Redesigning a minibinder against a four-helix bundle protein

The starting design is a 72-residue minibinder with two helices joined by a loop. Its target is a four-helix bundle protein, or possibly one domain of it, from the bacterial candidate division NC10. All structures and binding effects here are model predictions, so experiments could show something different.

Target sequence: MAFRFERLEIWNLAVDFASHVYEVTEDFPRSEVFGLRSDIRRAGNSVPLNIGEGAGRGSKKDFARFLDIAMGSLYEVVTGMAIALKRRYVTTADYRAIYDEAEILAKKLTRFQATLTPSPKGEA

Starting binder: SVEDAFKHFLRMFSRHLEFDLRTFRREAKKGNLDAEDLKAFLRNVVRTFRREFEILLKQVRDEEEDEEEEEE

Predicted starting complex, target first:
Amino acid sequence: MAFRFERLEIWNLAVDFASHVYEVTEDFPRSEVFGLRSDIRRAGNSVPLNIGEGAGRGSKKDFARFLDIAMGSLYEVVTGMAIALKRRYVTTADYRAIYDEAEILAKKLTRFQATLTPSPKGEA
Amino acid sequence: SVEDAFKHFLRMFSRHLEFDLRTFRREAKKGNLDAEDLKAFLRNVVRTFRREFEILLKQVRDEEEDEEEEEE
């Protein structure tokens, strides 16, 4: 039996996103192995981890809070990749690919989160 | 709850530390580690702790705000 979060589109996209982060950061210089590379990878991994933890919570309010944490980690990846681009650690193409993935995932996270805490008028 | 926020902090910090330790061990096996690498690794551990600690503090503030709303 698959865990509930494994059926979530946002979780699967977040896992793919985290994997892509590992690919684009693999060739960072040695001086960044415990610096910027680690920071970006940590943030990338936090996205699916927090979605998964939130999905295991008994309340929609708690789930929404973990999605907020996941969203923050997503923005951290984008910021770290922007720094990496300025430092010429990544290509413009890799930066844009991560940025576009992050933007799509952010929109889906926001939409999913809205289903957890719908407007009172929306439920009537 | 505050307890749930603390457990989340422990899980996330532990996972990130495990990833960093695996990286450190791989570099050690290659014979690539020097004193600057150790310093960078340790600074990274401190940064990770601070990040997760700030998330914990936000979750604790959110719990306090929820309790205040319920008391009104």

Both binder helices lie along the target. Near the binder's loop, several side chains surround target F34. In the middle, binder M12 and H16 face target R42, S46 and L49. At the far end, acidic binder residues meet target R57, K61 and R65. Each round makes substitutions in the incumbent, the best binder so far.

Problem: Binder T23 rests on target F34, while binder R51 lies against target R42 and pairs with target E76. Is the binder predicted to be worse after T23D/R51V?

Solution: No, it is predicted to bind better, and becomes the incumbent. D23 forms a salt bridge with target R37, and V51 only grazes target R42. Adding an opposite charge and removing a like one plausibly both suit this arginine-rich surface, though their effects cannot be separated.

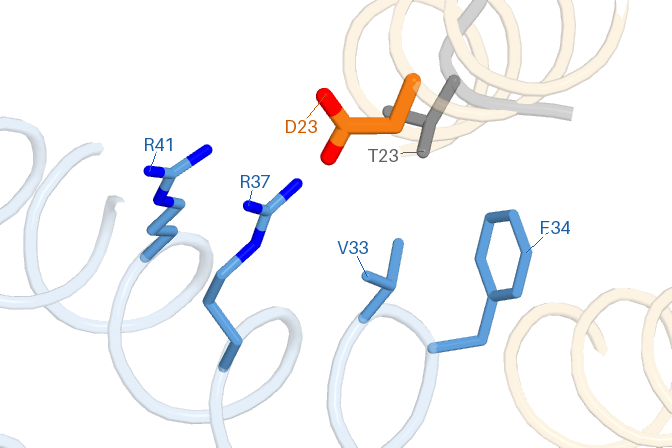
T23D near target V33, F34, R37 and R41, with the old side chain gray, the new one orange and target residues blue. These views use one predicted model apiece and draw its polar contacts as dashes; the discussion ignores those that don't recur across predictions.

Problem: Binder K58 has no lasting contact with the target. Should we expect K58R to improve binding?

Solution: No, expect no meaningful change, so the incumbent stays. R58 finds no steady partner either, and trading one positive side chain for another probably changes little here.

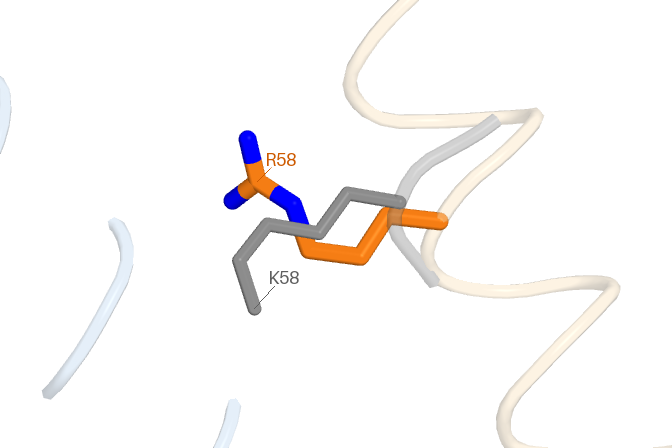
K58R, with no target residue near enough to draw.

Problem: Binder E52 just brushes target S46. Does E52N show enhanced predicted affinity over the incumbent?

Solution: No, it is comparable, and is not kept. The shorter, neutral N52 loses that faint contact, which apparently contributes little.

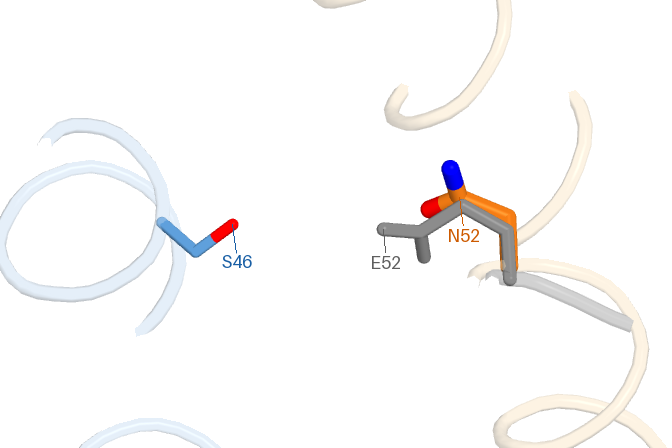
E52N beside target S46.

Problem: Binder R11 forms a salt bridge with target E53 but also sits near the positive target R57. Is the binder predicted to be worse after R11L?

Solution: Yes, it is predicted to bind worse, and R11 stays. L11 hardly reaches target E53. Leucine cannot pair with a carboxylate, and the lost bridge seems to outweigh any relief from repulsion.

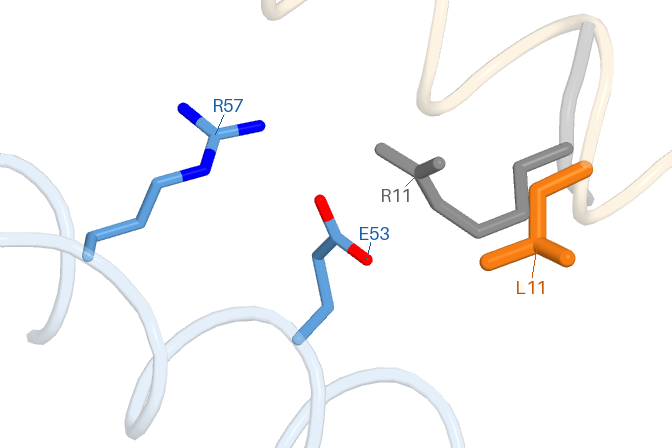
R11L near target E53 and R57.

Problem: Binder R15 lies on target L49, and binder D37 pairs with target R30. Should we expect R15F/D37I to improve binding?

Solution: Yes, improvement is expected, and both join the incumbent. F15 covers target N45 and L49, while I37 lies against target R30. Binder F19 also shifts from target N45 to target Y22. A ring suits a leucine surface, and isoleucine can pack along an arginine's carbon chain, so either substitution could be responsible.

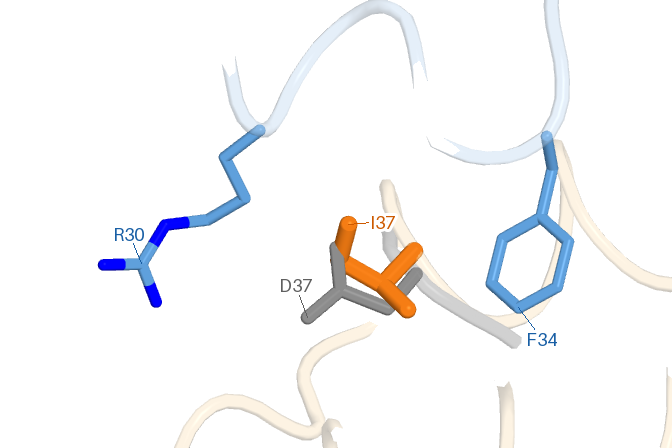
D37I near target R30 and F34.

Problem: Binder D4 now only skims target R57, and binder F24 rests on target F34. Does D4L/F24I show enhanced predicted affinity?

Solution: No, it is comparable, and the incumbent stands. L4 lies against target R57, with a backbone hydrogen bond between them, and I24 still meets target F34. Position 24 may simply need a nonpolar group, with or without a ring.

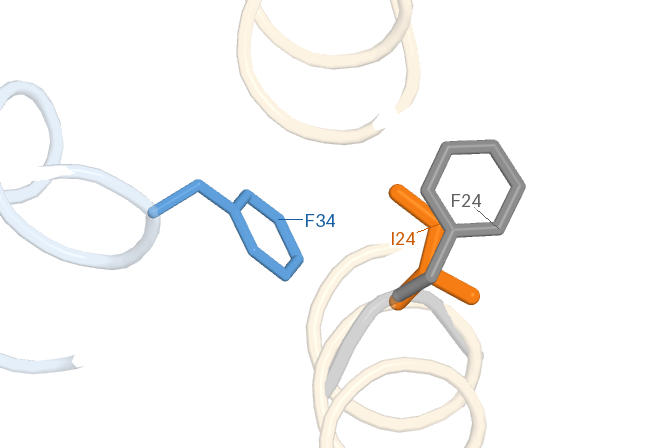
F24I beside target F34.

Problem: Binder K58 still lacks a steady partner, and binder Q59 leans on target F66. Is the binder predicted to be worse after K58R/Q59L?

Solution: No, it is predicted to bind better, and both are carried forward. L59 contacts target F66 and I69, while R58 only brushes target I69. Since K58R alone made little difference in an earlier incumbent, the likelier cause is leucine replacing a polar amide on this hydrophobic patch.

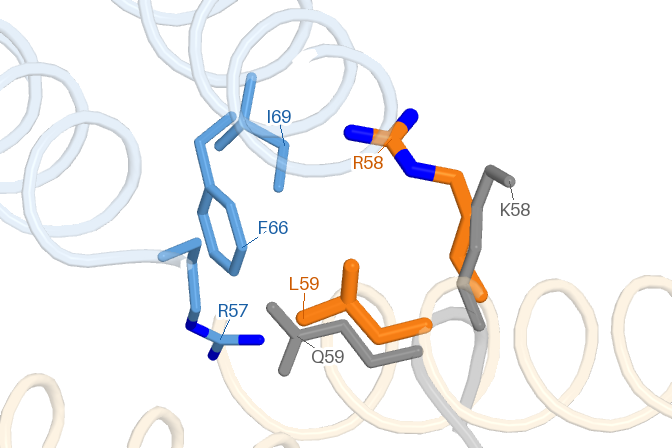
Q59L and K58R near target R57, F66 and I69.

Problem: Binder F19 sits against target Y22. Should we expect F19H to improve binding?

Solution: No, expect no meaningful change, and F19 remains. The smaller, more polar H19 makes only glancing contact with target Y22, suggesting that close packing here is dispensable.

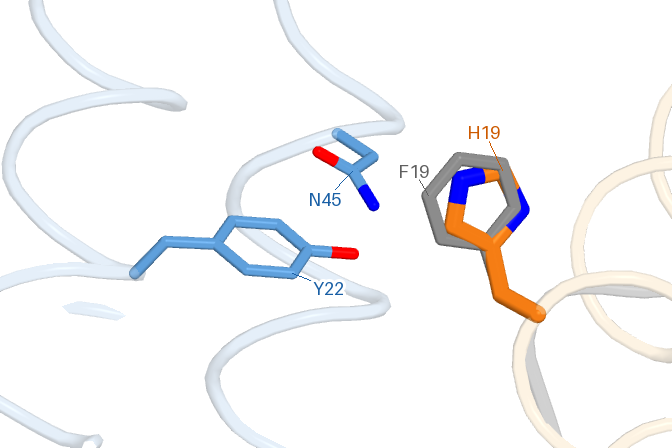
F19H near target Y22 and N45.

Problem: Binder M12 covers target S46 and L49, and binder I37 touches target R30 and F34. Does M12V/I37V show enhanced predicted affinity?

Solution: No, it is diminished, and both are discarded. V12 has no steady contact, and V37 scarcely reaches target F34. Both side chains stay nonpolar but get shorter, so lost reach at either or both is the likely cost.

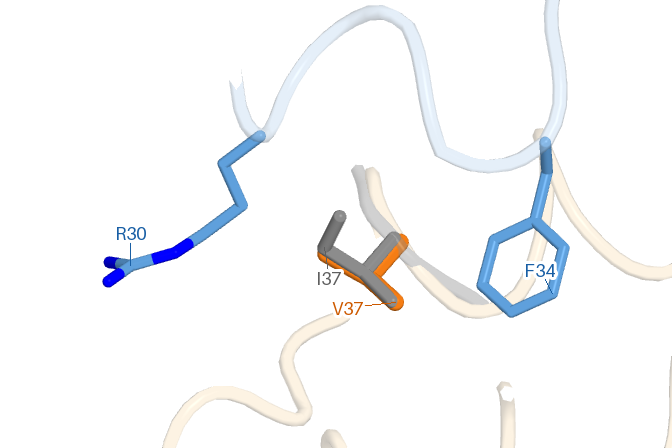
I37V near target R30 and F34.

Problem: Binder F24 and F41 both press on target F34. Is the binder predicted to be worse after F24L/F41G?

Solution: No, it is predicted to bind about the same, and the incumbent stays. L24 keeps the contact, G41 nearly loses it, and binder D20 gives up its hydrogen bond to target S38. Binder E27 moves onto target F34, which may compensate, but the contacts do not fully explain why removing a whole ring costs so little.

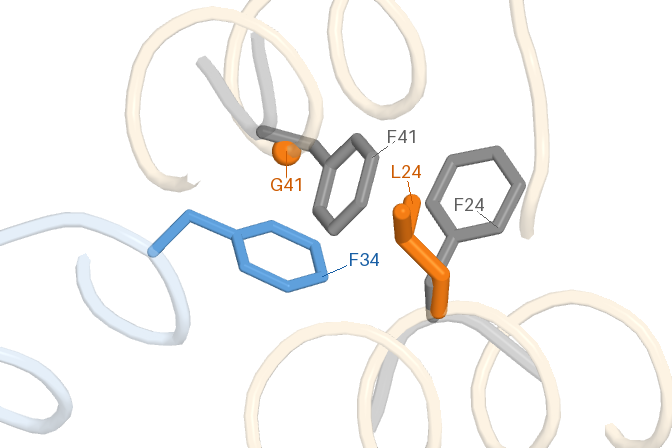
F24L and F41G around target F34.

Problem: Binder D34, in the loop, forms a salt bridge with target R30. Should we expect D34W to improve binding?

Solution: No, expect no meaningful change, so D34 stays. W34 settles on nothing in the target, while binder E27 gains a backbone hydrogen bond with target R30. The original bridge seems dispensable.

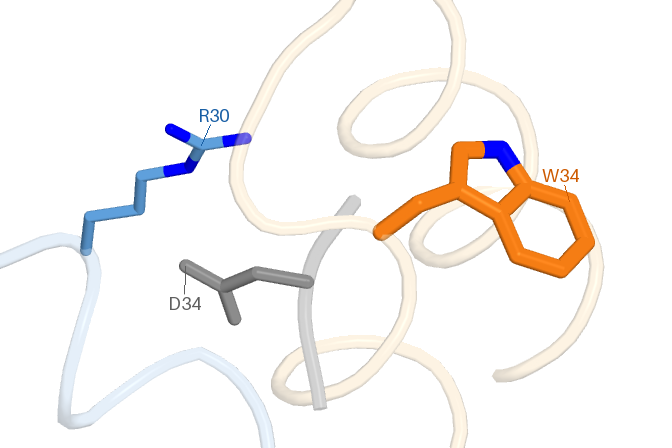
D34W near target R30.

Problem: Binder H16 lies on target R42 and hydrogen-bonds to target S46, while binder T48 just grazes target R42. Does H16Y/T48Q show enhanced predicted affinity?

Solution: No, it is greatly diminished, and the incumbent holds. Y16 touches target R42, S46 and L49 but lacks the hydrogen bond. Q48 lies on target R42 and hydrogen-bonds to target S38. The added contacts do not account for the decline. The lost histidine bond or crowding by two larger side chains might, but neither substitution is tried alone.

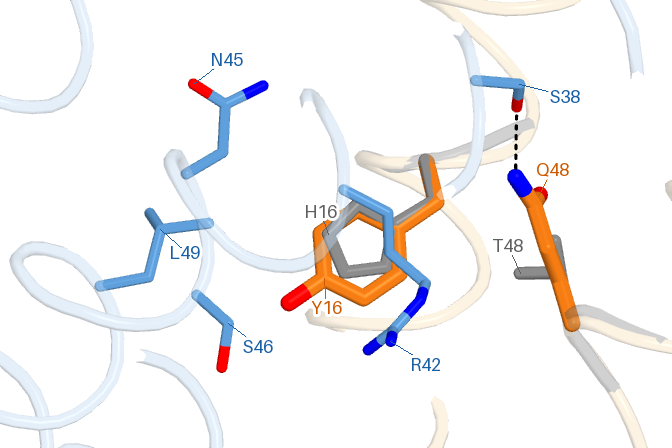
H16Y and T48Q among target S38, R42, N45, S46 and L49.

Problem: Binder E27 pairs with target R30. Is the binder predicted to be worse after E27Q?

Solution: No, it is predicted to bind about the same, and E27 remains. Neutral Q27 lightly touches target R30, V33 and F34. This is a second salt bridge to target R30 that appears to matter little by itself.

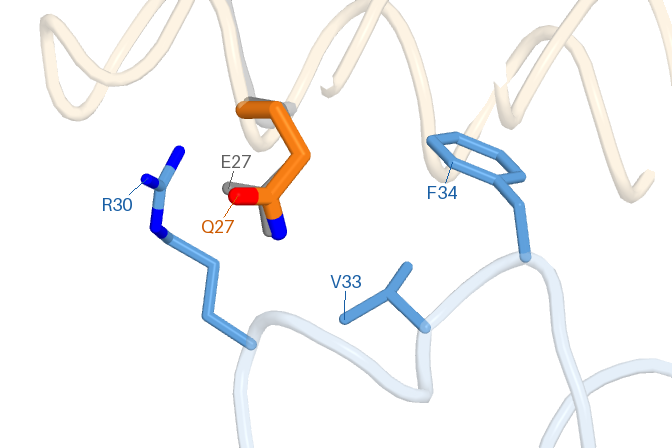
E27Q near target R30, V33 and F34.

Problem: Binder M12 rests on target S46 and L49, and binder E27 bridges to target R30. Should we expect M12E/E27A to improve binding?

Solution: No, expect a large decline, and neither is kept. E12 hydrogen-bonds to target S46 and lies on target L49, while A27 has no steady partner. Because E27Q removes the same charge with little effect, suspicion falls on position 12, where a carboxylate against leucine probably pays heavily for shedding water.

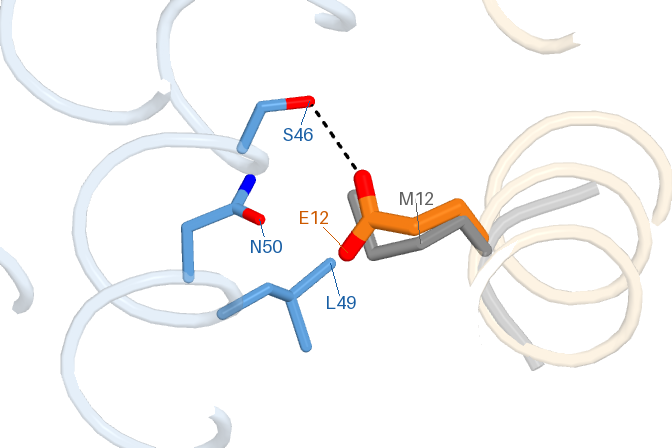
M12E near target S46, L49 and N50.

Problem: Binder M12 spans target S46 and L49. Does M12S alone show enhanced predicted affinity?

Solution: No, it is diminished, and M12 stays. S12 barely reaches target L49. This isolates position 12 and, with the valine and glutamate variants, suggests that it needs both length and nonpolar character.

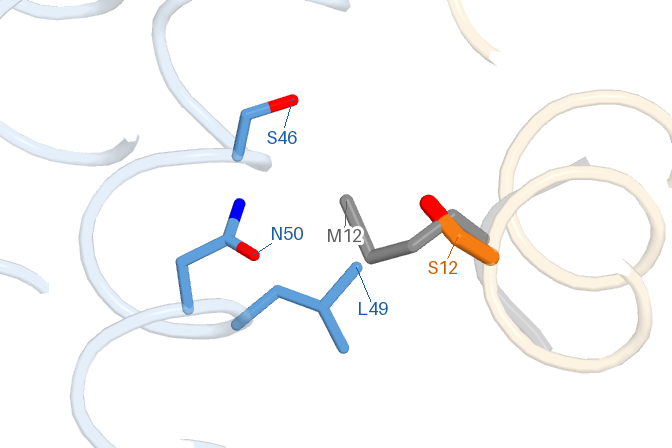
M12S near target S46, L49 and N50.

Problem: Binder F24 contacts target F34, and binder D62 lies against target R65 in a salt bridge. Is the binder predicted to be worse after F24L/D62E?

Solution: No, it is predicted to bind about the same, and the incumbent stands. L24 still meets target F34, and E62 keeps the packing and bridge to target R65, adding a backbone hydrogen bond. Both substitutions preserve the local chemistry, which probably explains the tie.

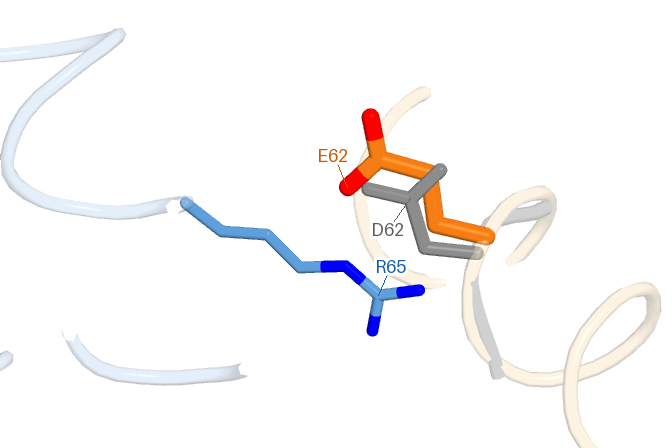
D62E beside target R65.

Problem: Binder D62 both packs against target R65 and pairs with its charge. Should we expect D62Y to improve binding?

Solution: Yes, improvement is expected, and Y62 enters the incumbent. It lies against target R65, which gains a salt bridge from binder E65, and binder E63 is no longer close to the negative target D62. Aromatic rings pack well on arginine, so the binder plausibly gains surface contact while a neighbor supplies the charge.

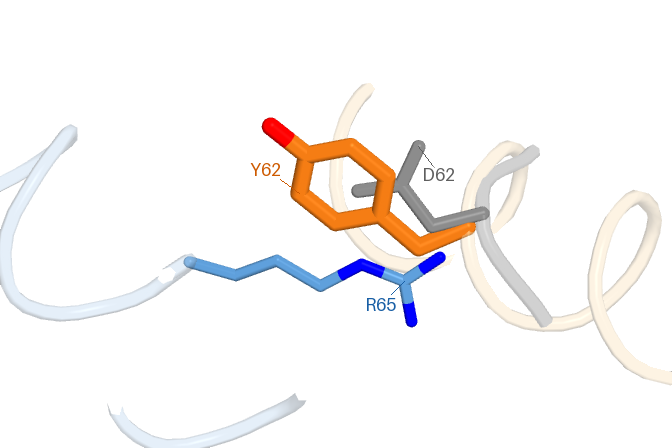
D62Y beside target R65.

The best design overall carries R15F/T23D/D37I/R51V/K58R/Q59L/D62Y. It is predicted to bind far better than the start, with a confidently modelled interface.

Final binder: SVEDAFKHFLRMFSFHLEFDLRDFRREAKKGNLDAEILKAFLRNVVRTFRVEFEILLRLVRYEEEDEEEEEE

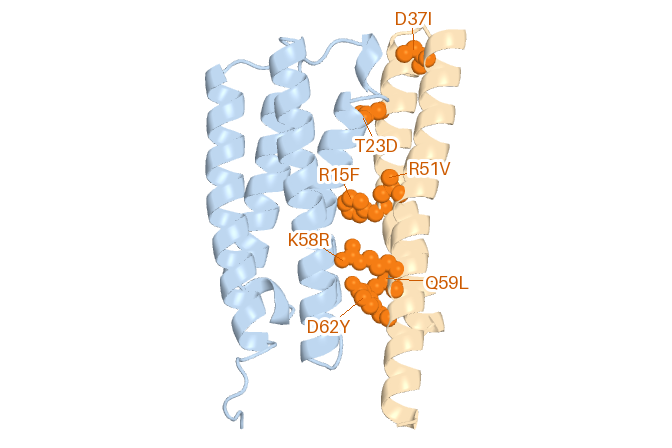
The whole final complex, with the target pale blue, the binder pale orange and side chains that differ from the start as orange spheres.

The predictions favor a binder that covers this target's nonpolar patches. The clearest need is a long, uncharged, hydrophobic side chain like M12 over target S46 and L49. Leucine at binder position 59 appears to suit target F66 and I69. F15 over target N45 and L49 and I37 against target R30 are favored as a pair. Target F34 is more forgiving, accepting phenylalanine, leucine or isoleucine at binder position 24.

Charge is favored selectively. Binder R11 is worth keeping opposite target E53. An acid at binder position 23 facing target R37 is favored together with a neutral position 51 beside target R42. Target R65 prefers tyrosine at binder position 62, with acids nearby, while single salt bridges to target R30 seem optional.

The predictions argue against a short or acidic residue at binder position 12, against losing the charge at 11, and against enlarging H16 and T48 together. Even added contacts can accompany weaker predicted binding, so each side chain has to be judged by how its size and chemistry match the patch it faces.